# Mutating a helical minibinder against a HepT-like protein

The target was a HepT-like domain-containing protein from *Dictyoglomus*, and the sequence used may represent just one domain of it. The binding site spanned several helices and adjoining loops, combining charged and nonpolar surfaces. The binder was a 93-residue minibinder. All structures were computed, and each mutation's effect was judged from those predictions rather than measured.

Target sequence: MEKFLALVSRIKYEISELQIVVKRVHKAWNLFKESGDPIYIDSVALNLHNFYSGVERIFELVAEDIDDLKPKSSQWHKDLLKQMSLEIPNVRPAVISLELREVLDEYRAFRHLVRNVYSYQLNTDKMRNLIENLDKVYYKLVEELDVFCKFLEG

Starting binder sequence: SSPASAATMRRIETVLDEIDALSARHEELENTKHPPRELSARIMAALFEAKGLVREFKIHGDRMTDAELQEILRRLREVRARMRRLVGEAAAQ

Predicted starting complex, target first:
């Protein structure tokens, strides 16, 4: 019985929305490299924040609909990411690999960093690394979520 | 710069502290109440608008006229008002 078909459709929709965010990151980064105008670096930072927020939205769907356990501690962002990398015996395989978890944690940490209004001078070397890896991270996430969605479909 | 500009700069710093406190409050709400993601996205967009204004102020503020500083202050007060409303909505969830 394919009781998770609606969830699979929602996950695939969220994946398509993430691609739009990835494109915005690259567009803003290219405009920054062309002009040096810091307004584009702010756009990059906001879209990197939105990328991880979209990833996290997918993980919350799994935690709510399958695990029936959504982390509620003050560390729930980190706990949710960890939860997705672990098999839950008799319930589901790991949603993501440990390798992908480690890379995604860098995007989670950056999202946390940018919440301070006084962090207006962003570390461009750190941002460059996140941007340069973003396509690989996105396509690896898509690949691993596709495998997980096939598990859900039965 | 003038005594009027110095007073305006201090007012800007006060509003920035209040905006930062609203950002911290939102993070706390995310950790405890999980507000709707669309609402959180709007809060973050407002915060990033403020960060752009902070950058302009910190880089160029010593060379700004009082009129230019008053304009930065006005825009920051608008961001603060918007963040107050949105964070209040998040807290009510």
């Amino acid at each position: 019985m394919e009781k998770f078909l609606a969830l699979v459709s929602r996950i695939k929709y969220e994946i398509s929305e993430l691609q739009i965010v990835v494109k915005r990151v690259h567009k803003a980064w290219n405009l920054f490299k062309e002009s040096g105008d810091p307004i584009y670096i702010d756009s990059v930072a906001l879209n990197l924040h939105n990328f991880y927020s979209g990833v996290e939205r997918i993980f919350e769907l799994v935690a709510e609909d399958i695990d029936d356990l959504k982390p509620k501690s003050s560390q729930w962002h980190k706990d949710l990411l960890k939860q997705m990398s672990l098999e839950i015996p008799n319930v589901r395989p790991a949603v993501i690999s440990l390798e992908l978890r480690e890379v995604l944690d860098e995007y989670r940490a950056f999202r946390h960093l940018v919440r301070n209004v006084y962090s207006y001078q962003l570390n461009t070397d750190k941002m460059r690394n996140l941007i340069e890896n973003l396509d690989k991270v996105y396509y690896k996430l898509v690949e691993e979520l596709d495998v997980f969605c096939k598990f859900l479909e039965g | 710069s003038s005594p009027a500009s110095a007073a305006t700069m201090r007012r800007i710093e006060t509003v920035l502290d209040e905006i930062d406190a609203l950002s911290a409050r939102h993070e706390e709400l995310e950790n405890t109440k999980h507000p709707p993601r669309e609402l959180s996205a709007r809060i973050m967009a407002a915060l990033f608008e403020a960060k752009g204004l902070v950058r302009e102020f910190k880089i160029h503020g010593d060379r700004m006229t009082d009129a230019e500083l008053q304009e930065i202050l006005r825009r920051l007060r608008e961001v603060r008002a918007r963040m107050r409303r949105l964070v209040g909505e998040a807290a009510a969830q």

In the starting model, the binder's first two helices flanked the target segment from R115 to Y120, which runs from a helix into a loop. Each step mutated the parent, meaning the best binder so far.

## Step 1: I59→E

I59→E, in the binder's second helix, left predicted affinity essentially unchanged. Isoleucine had made no consistent contact with the target, and glutamate only grazed target Y120 and Q121, suggesting a peripheral position. The parent was kept.

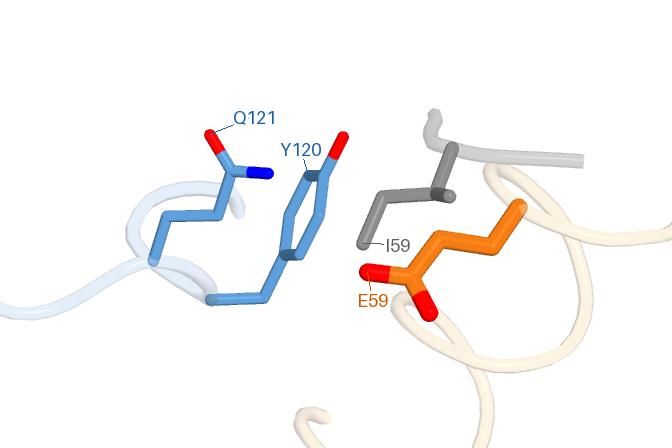
I59→E near target Y120 and Q121, with the old side chain gray, the new one orange and target residues blue. Throughout, dashed lines are the polar contacts of just the one model drawn; the text goes by what most predictions agree on, which may be fewer bonds.

## Step 2: F48→L

F48→L, also in the second helix, was expected to enhance affinity and was carried forward. Phenylalanine had rested against target D42, A45, L46 and V114, whereas leucine touched only L46. Nearby, binder K51 gained a hydrogen bond to the backbone of target L113 and lost one to the S119 side chain. The smaller residue may have let the helix settle more comfortably.

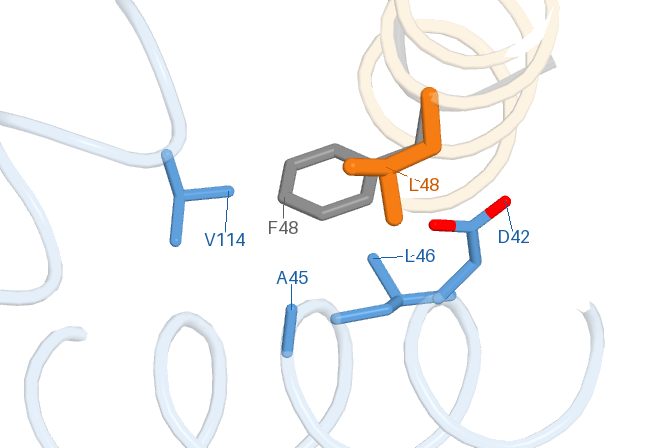
F48→L with target D42, A45, L46 and V114.

## Step 3: K51→V

Predicted affinity decreased sharply with K51→V, and the parent was retained. From the second helix, lysine had hydrogen-bonded to the backbone of target L113, V114, N116 and S119. Valine lay against target V117 and Y120 but had no polar group to replace those bonds. An ammonium group is well suited to exposed carbonyls at a helix end, which probably explains the loss.

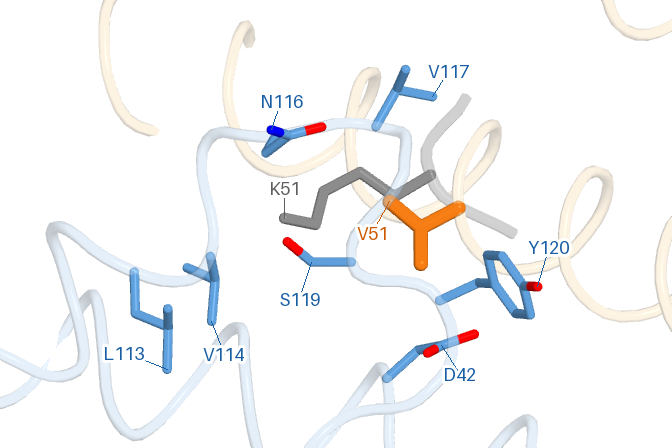
K51→V with target L113, V114, N116, V117, S119 and Y120.

## Step 4: K51→E

K51→E likewise gave a much poorer predicted binder and was discarded. No reliable complex emerged, so glutamate's contacts could not be read. A carboxylate cannot donate hydrogen bonds to backbone carbonyls and would probably be repelled by them.

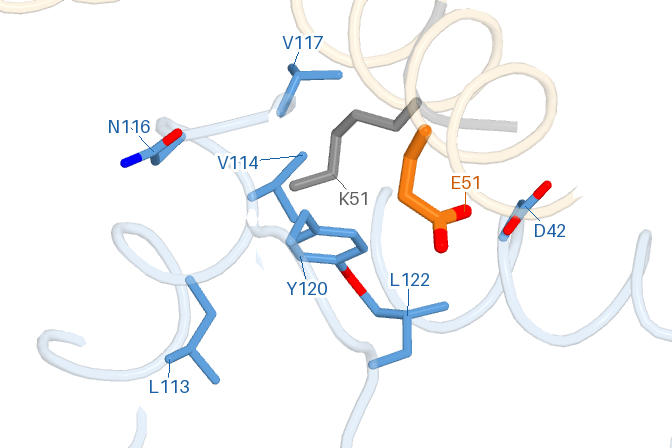
K51→E with target L113, V114, N116 and V117.

## Step 5: L48→V

L48→V was predicted to be harmless but offered no gain, so leucine stayed. Valine preserved the contact with target L46 and added one with D42. A shorter aliphatic side chain apparently covered this patch adequately.

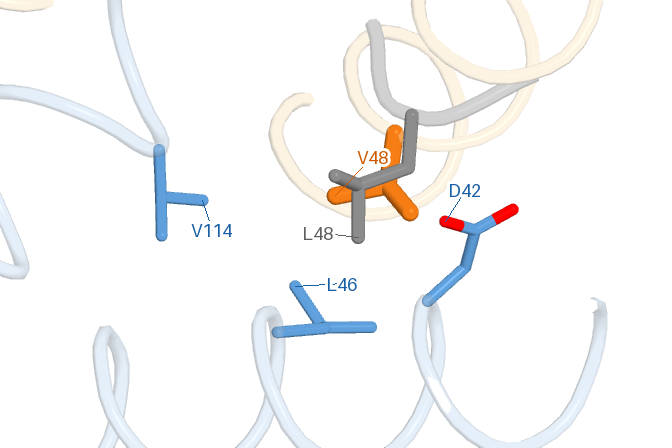
L48→V with target D42, L46 and V114.

## Step 6: D20→Y

With D20→Y, in the first helix, predicted binding was far weaker, and the mutation was dropped. Aspartate had hydrogen-bonded to the backbone of target V117 and lain against V117 and Y118. The variant could not be placed with confidence, perhaps because a rigid aromatic ring did not fit so close to the loop.

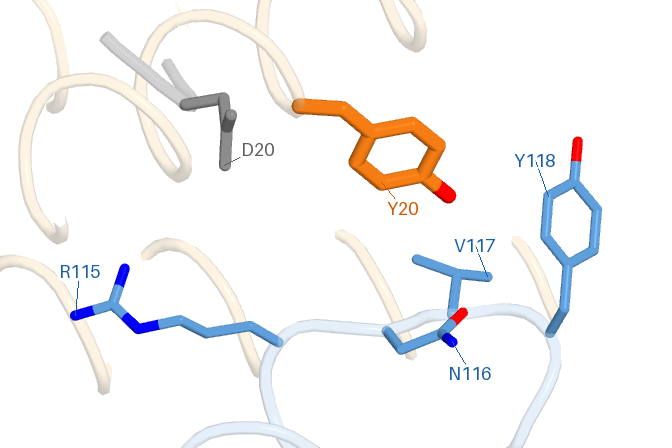
D20→Y beside target R115, N116, V117 and Y118.

## Step 7: L48→I

L48→I made little difference to predicted affinity, and the parent stood. Like valine, isoleucine touched target D42 as well as L46. The similar performance of leucine, valine and isoleucine suggested that shedding the aromatic ring mattered more than the exact aliphatic shape.

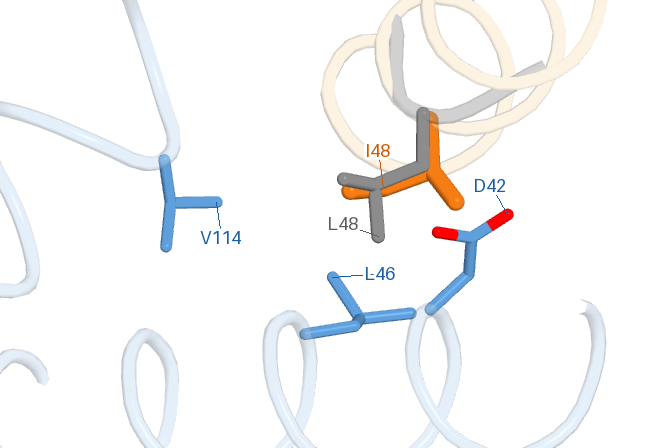
L48→I with target D42, L46 and V114.

## Step 8: D20→K

D20→K was predicted to be neutral and was not adopted. Lysine gave up the hydrogen bond and packing with target V117 but still touched Y118, while binder I19 came against V117. Neither the negative charge nor that bond therefore seemed essential, which pointed to shape as tyrosine's problem.

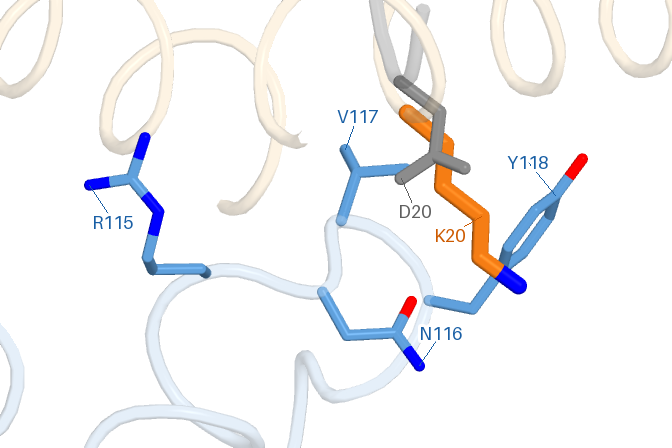
D20→K beside target R115, N116, V117 and Y118.

## Step 9: R37→Y

R37→Y, early in the second helix, was expected to reduce affinity and was set aside. Arginine had formed salt bridges with target E14 and E17, despite lying near the positively charged target R10 and R57. Tyrosine kept only the packing against R57. The lost attraction apparently outweighed any relief from repulsion.

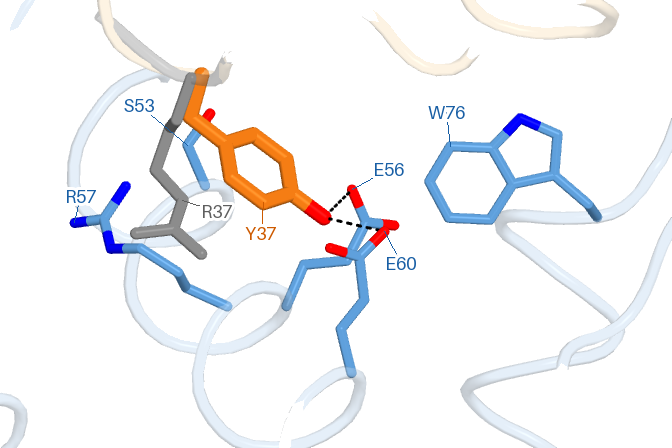
R37→Y with target S53, E56, R57, E60 and W76, the old binder superposed on the new pose.

## Step 10: R37→T

Predicted binding became much weaker with R37→T, so arginine remained. Threonine hydrogen-bonded to target E60 but formed no salt bridges, and binder K51 lost its bond to target L113. Being both short and uncharged may have made threonine a poorer substitute than tyrosine.

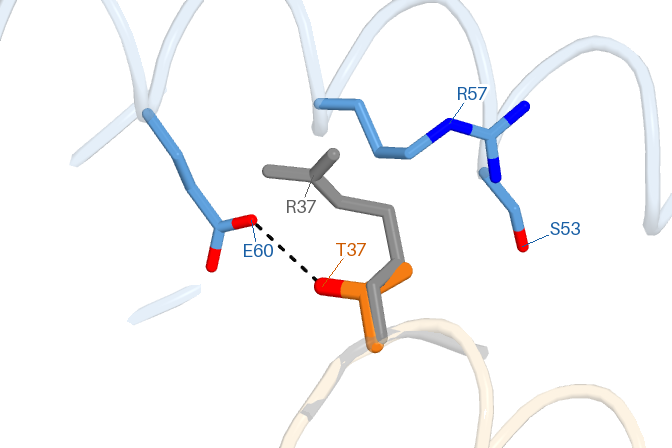
R37→T with target S53, R57 and E60, the old binder superposed on the new pose.

## Step 11: A45→I

Predicted affinity increased with A45→I, and this variant became the parent. Alanine, in the binder's second helix, had made no lasting target contact, while isoleucine just brushed target L46. Binder E27 also gained a salt bridge to target R111. Extra nonpolar cover may have helped, but the contacts explained little: the same bridge had appeared with L48→V without benefit.

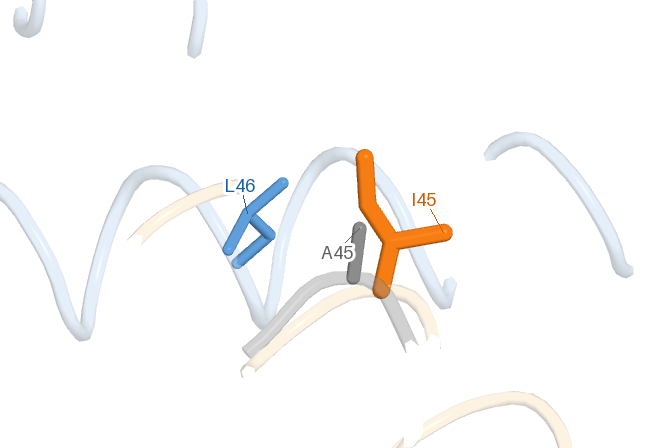
A45→I beside target L46.

## Step 12: R37→Y

Repeated on the new parent, R37→Y was again predicted to be harmful and was not kept. This time tyrosine hydrogen-bonded to target R24 and N50. These neutral hydrogen bonds apparently could not replace arginine's salt bridges to target E14 and E17.

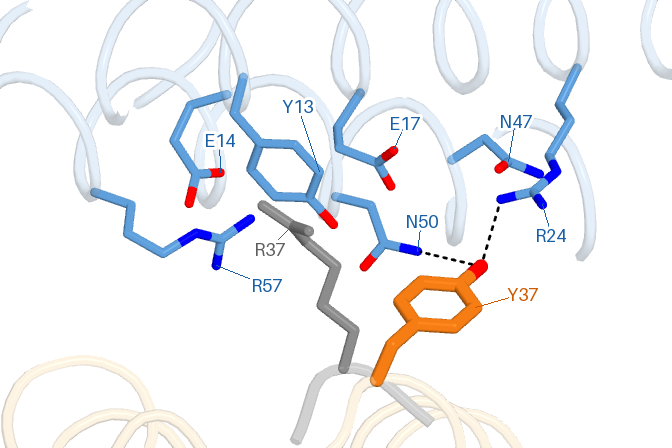
R37→Y with target E14, E17, R24, N50 and R57.

## Step 13: D17→A

Predicted affinity held roughly steady with D17→A, in the first helix, and the parent was unchanged. Alanine lost the side-chain hydrogen bond to target Y118 but kept the one made through the binder's backbone. Binder D20 also lost its bond to target V117. The aspartate side chain thus seemed dispensable.

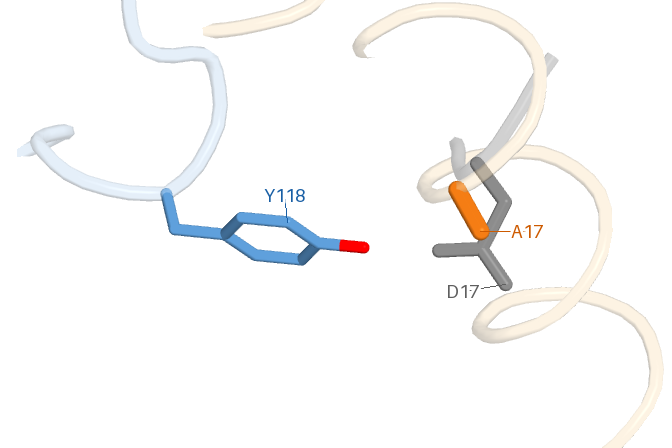
D17→A beside target Y118.

## Step 14: R37→E

R37→E was expected to reduce affinity greatly and was rejected. The prediction gave no dependable binding arrangement. Charge reversal would have removed the salt bridges and set a carboxylate near target E14 and E17, a plausible source of repulsion.

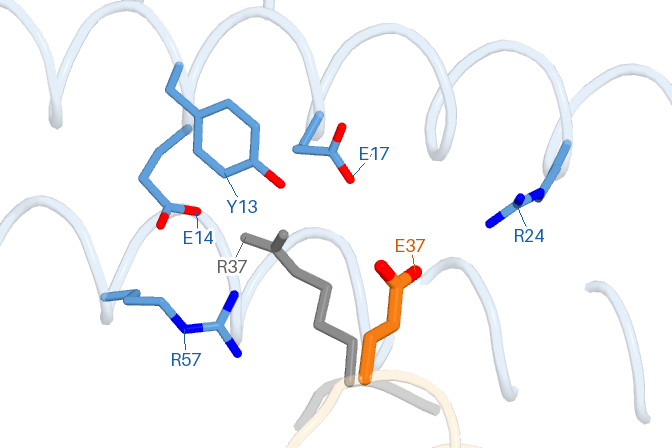
R37→E with target Y13, E14, E17, R24 and R57, the variant superposed on the earlier design's pose.

## Step 15: K58→N

K58→N, in the second helix, produced a poorer predicted binder, so lysine was retained. Both residues lay against target Y120, although binder E30 lost its salt bridge to target R115. The contacts left the cause unclear, but a long, cationic side chain may suit an aromatic ring better than a short amide does.

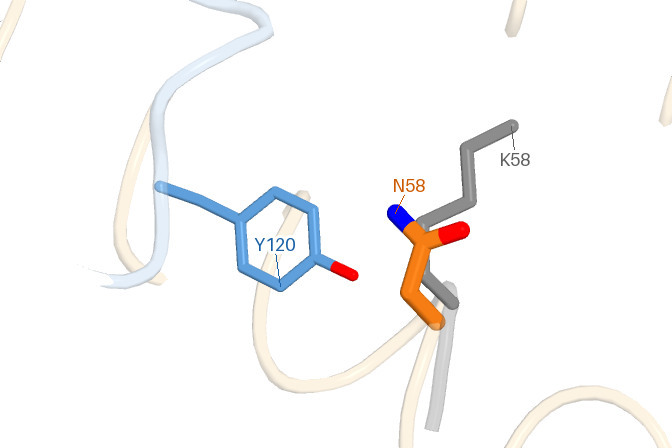
K58→N beside target Y120.

## Step 16: E27→D

Predicted binding was stronger with E27→D, in the first helix, and the mutation was carried forward. Like glutamate, aspartate hydrogen-bonded to target H77 and formed salt bridges with R111 and R115. Binder E30 again lost its bridge to R115, so that loss alone was unlikely to explain step 15. The contacts did not account for the gain, though a shorter side chain may sacrifice less flexibility on binding.

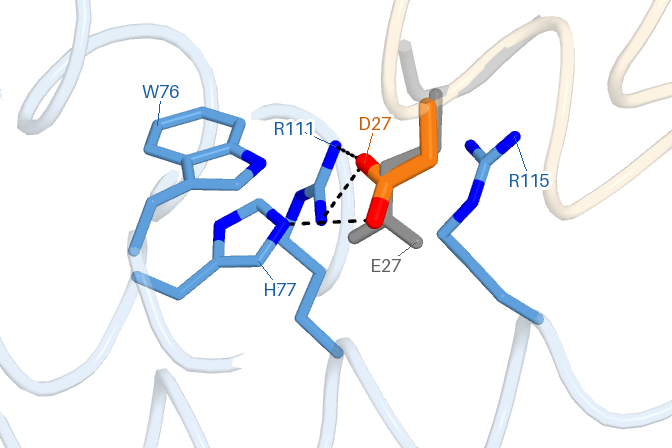
E27→D with target W76, H77, R111 and R115.

## Step 17: S23→Y

S23→Y was predicted to be very harmful, and serine stayed. From the first helix, serine had hydrogen-bonded to target R115 through both its backbone and its hydroxyl. The variant yielded no trustworthy complex, probably because such a close approach left no room for a ring.

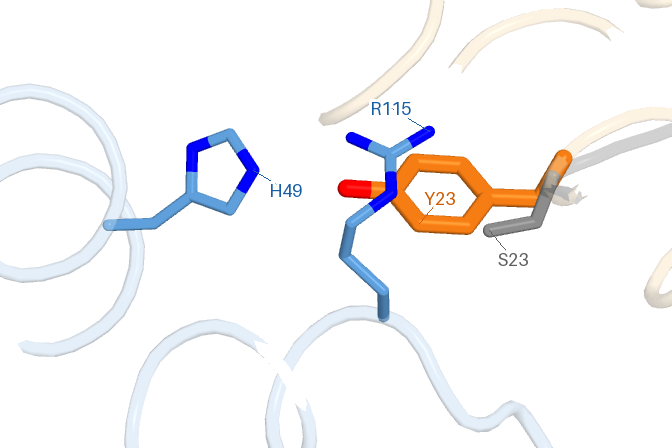
S23→Y with target H49 and R115, the variant superposed on the earlier design's pose.

## The final design

The best design combined F48→L, A45→I and E27→D. It was a far better predicted binder than the starting sequence, with a confidently modelled interface.

Final binder sequence: SSPASAATMRRIETVLDEIDALSARHDELENTKHPPRELSARIMIALLEAKGLVREFKIHGDRMTDAELQEILRRLREVRARMRRLVGEAAAQ

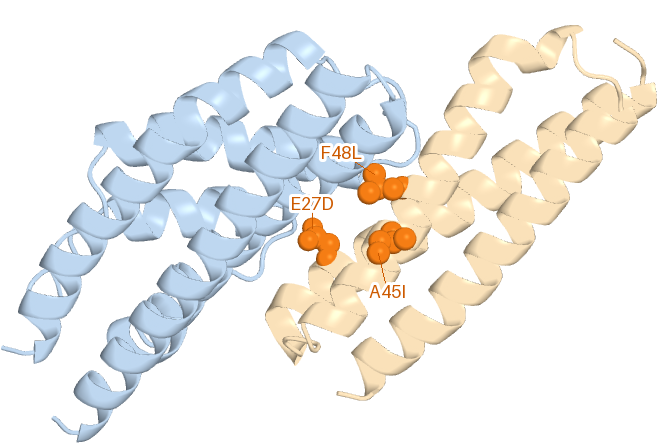
The final complex, with the target pale blue, the binder pale orange and side chains that differ from the start as orange spheres.

## What the target wants from a binder

The predictions favored two positively charged anchors on the binder: K51, bonding to the target backbone at L113, V114, N116 and S119, and R37, reaching the acidic patch around target E14 and E17. Every substitution tried at either position reduced predicted affinity.

Around target R115, they favored compact polar residues, with serine at binder position 23 and aspartate at 27, the latter also engaging target H77 and R111. Beside target L46, they preferred leucine, valine or isoleucine to phenylalanine at binder position 48, and isoleucine to alanine at 45. Against target Y120, lysine was preferred to asparagine at binder position 58. Binder L16, M44, L47 and V54 supplied further nonpolar packing but were not tested.

Binder positions 17 and 59 tolerated the substitutions tried, and position 20 accepted lysine. The predictions argued against aromatic rings at binder positions 20, 23, 37 and 48, and against removing or reversing the charge of either anchor.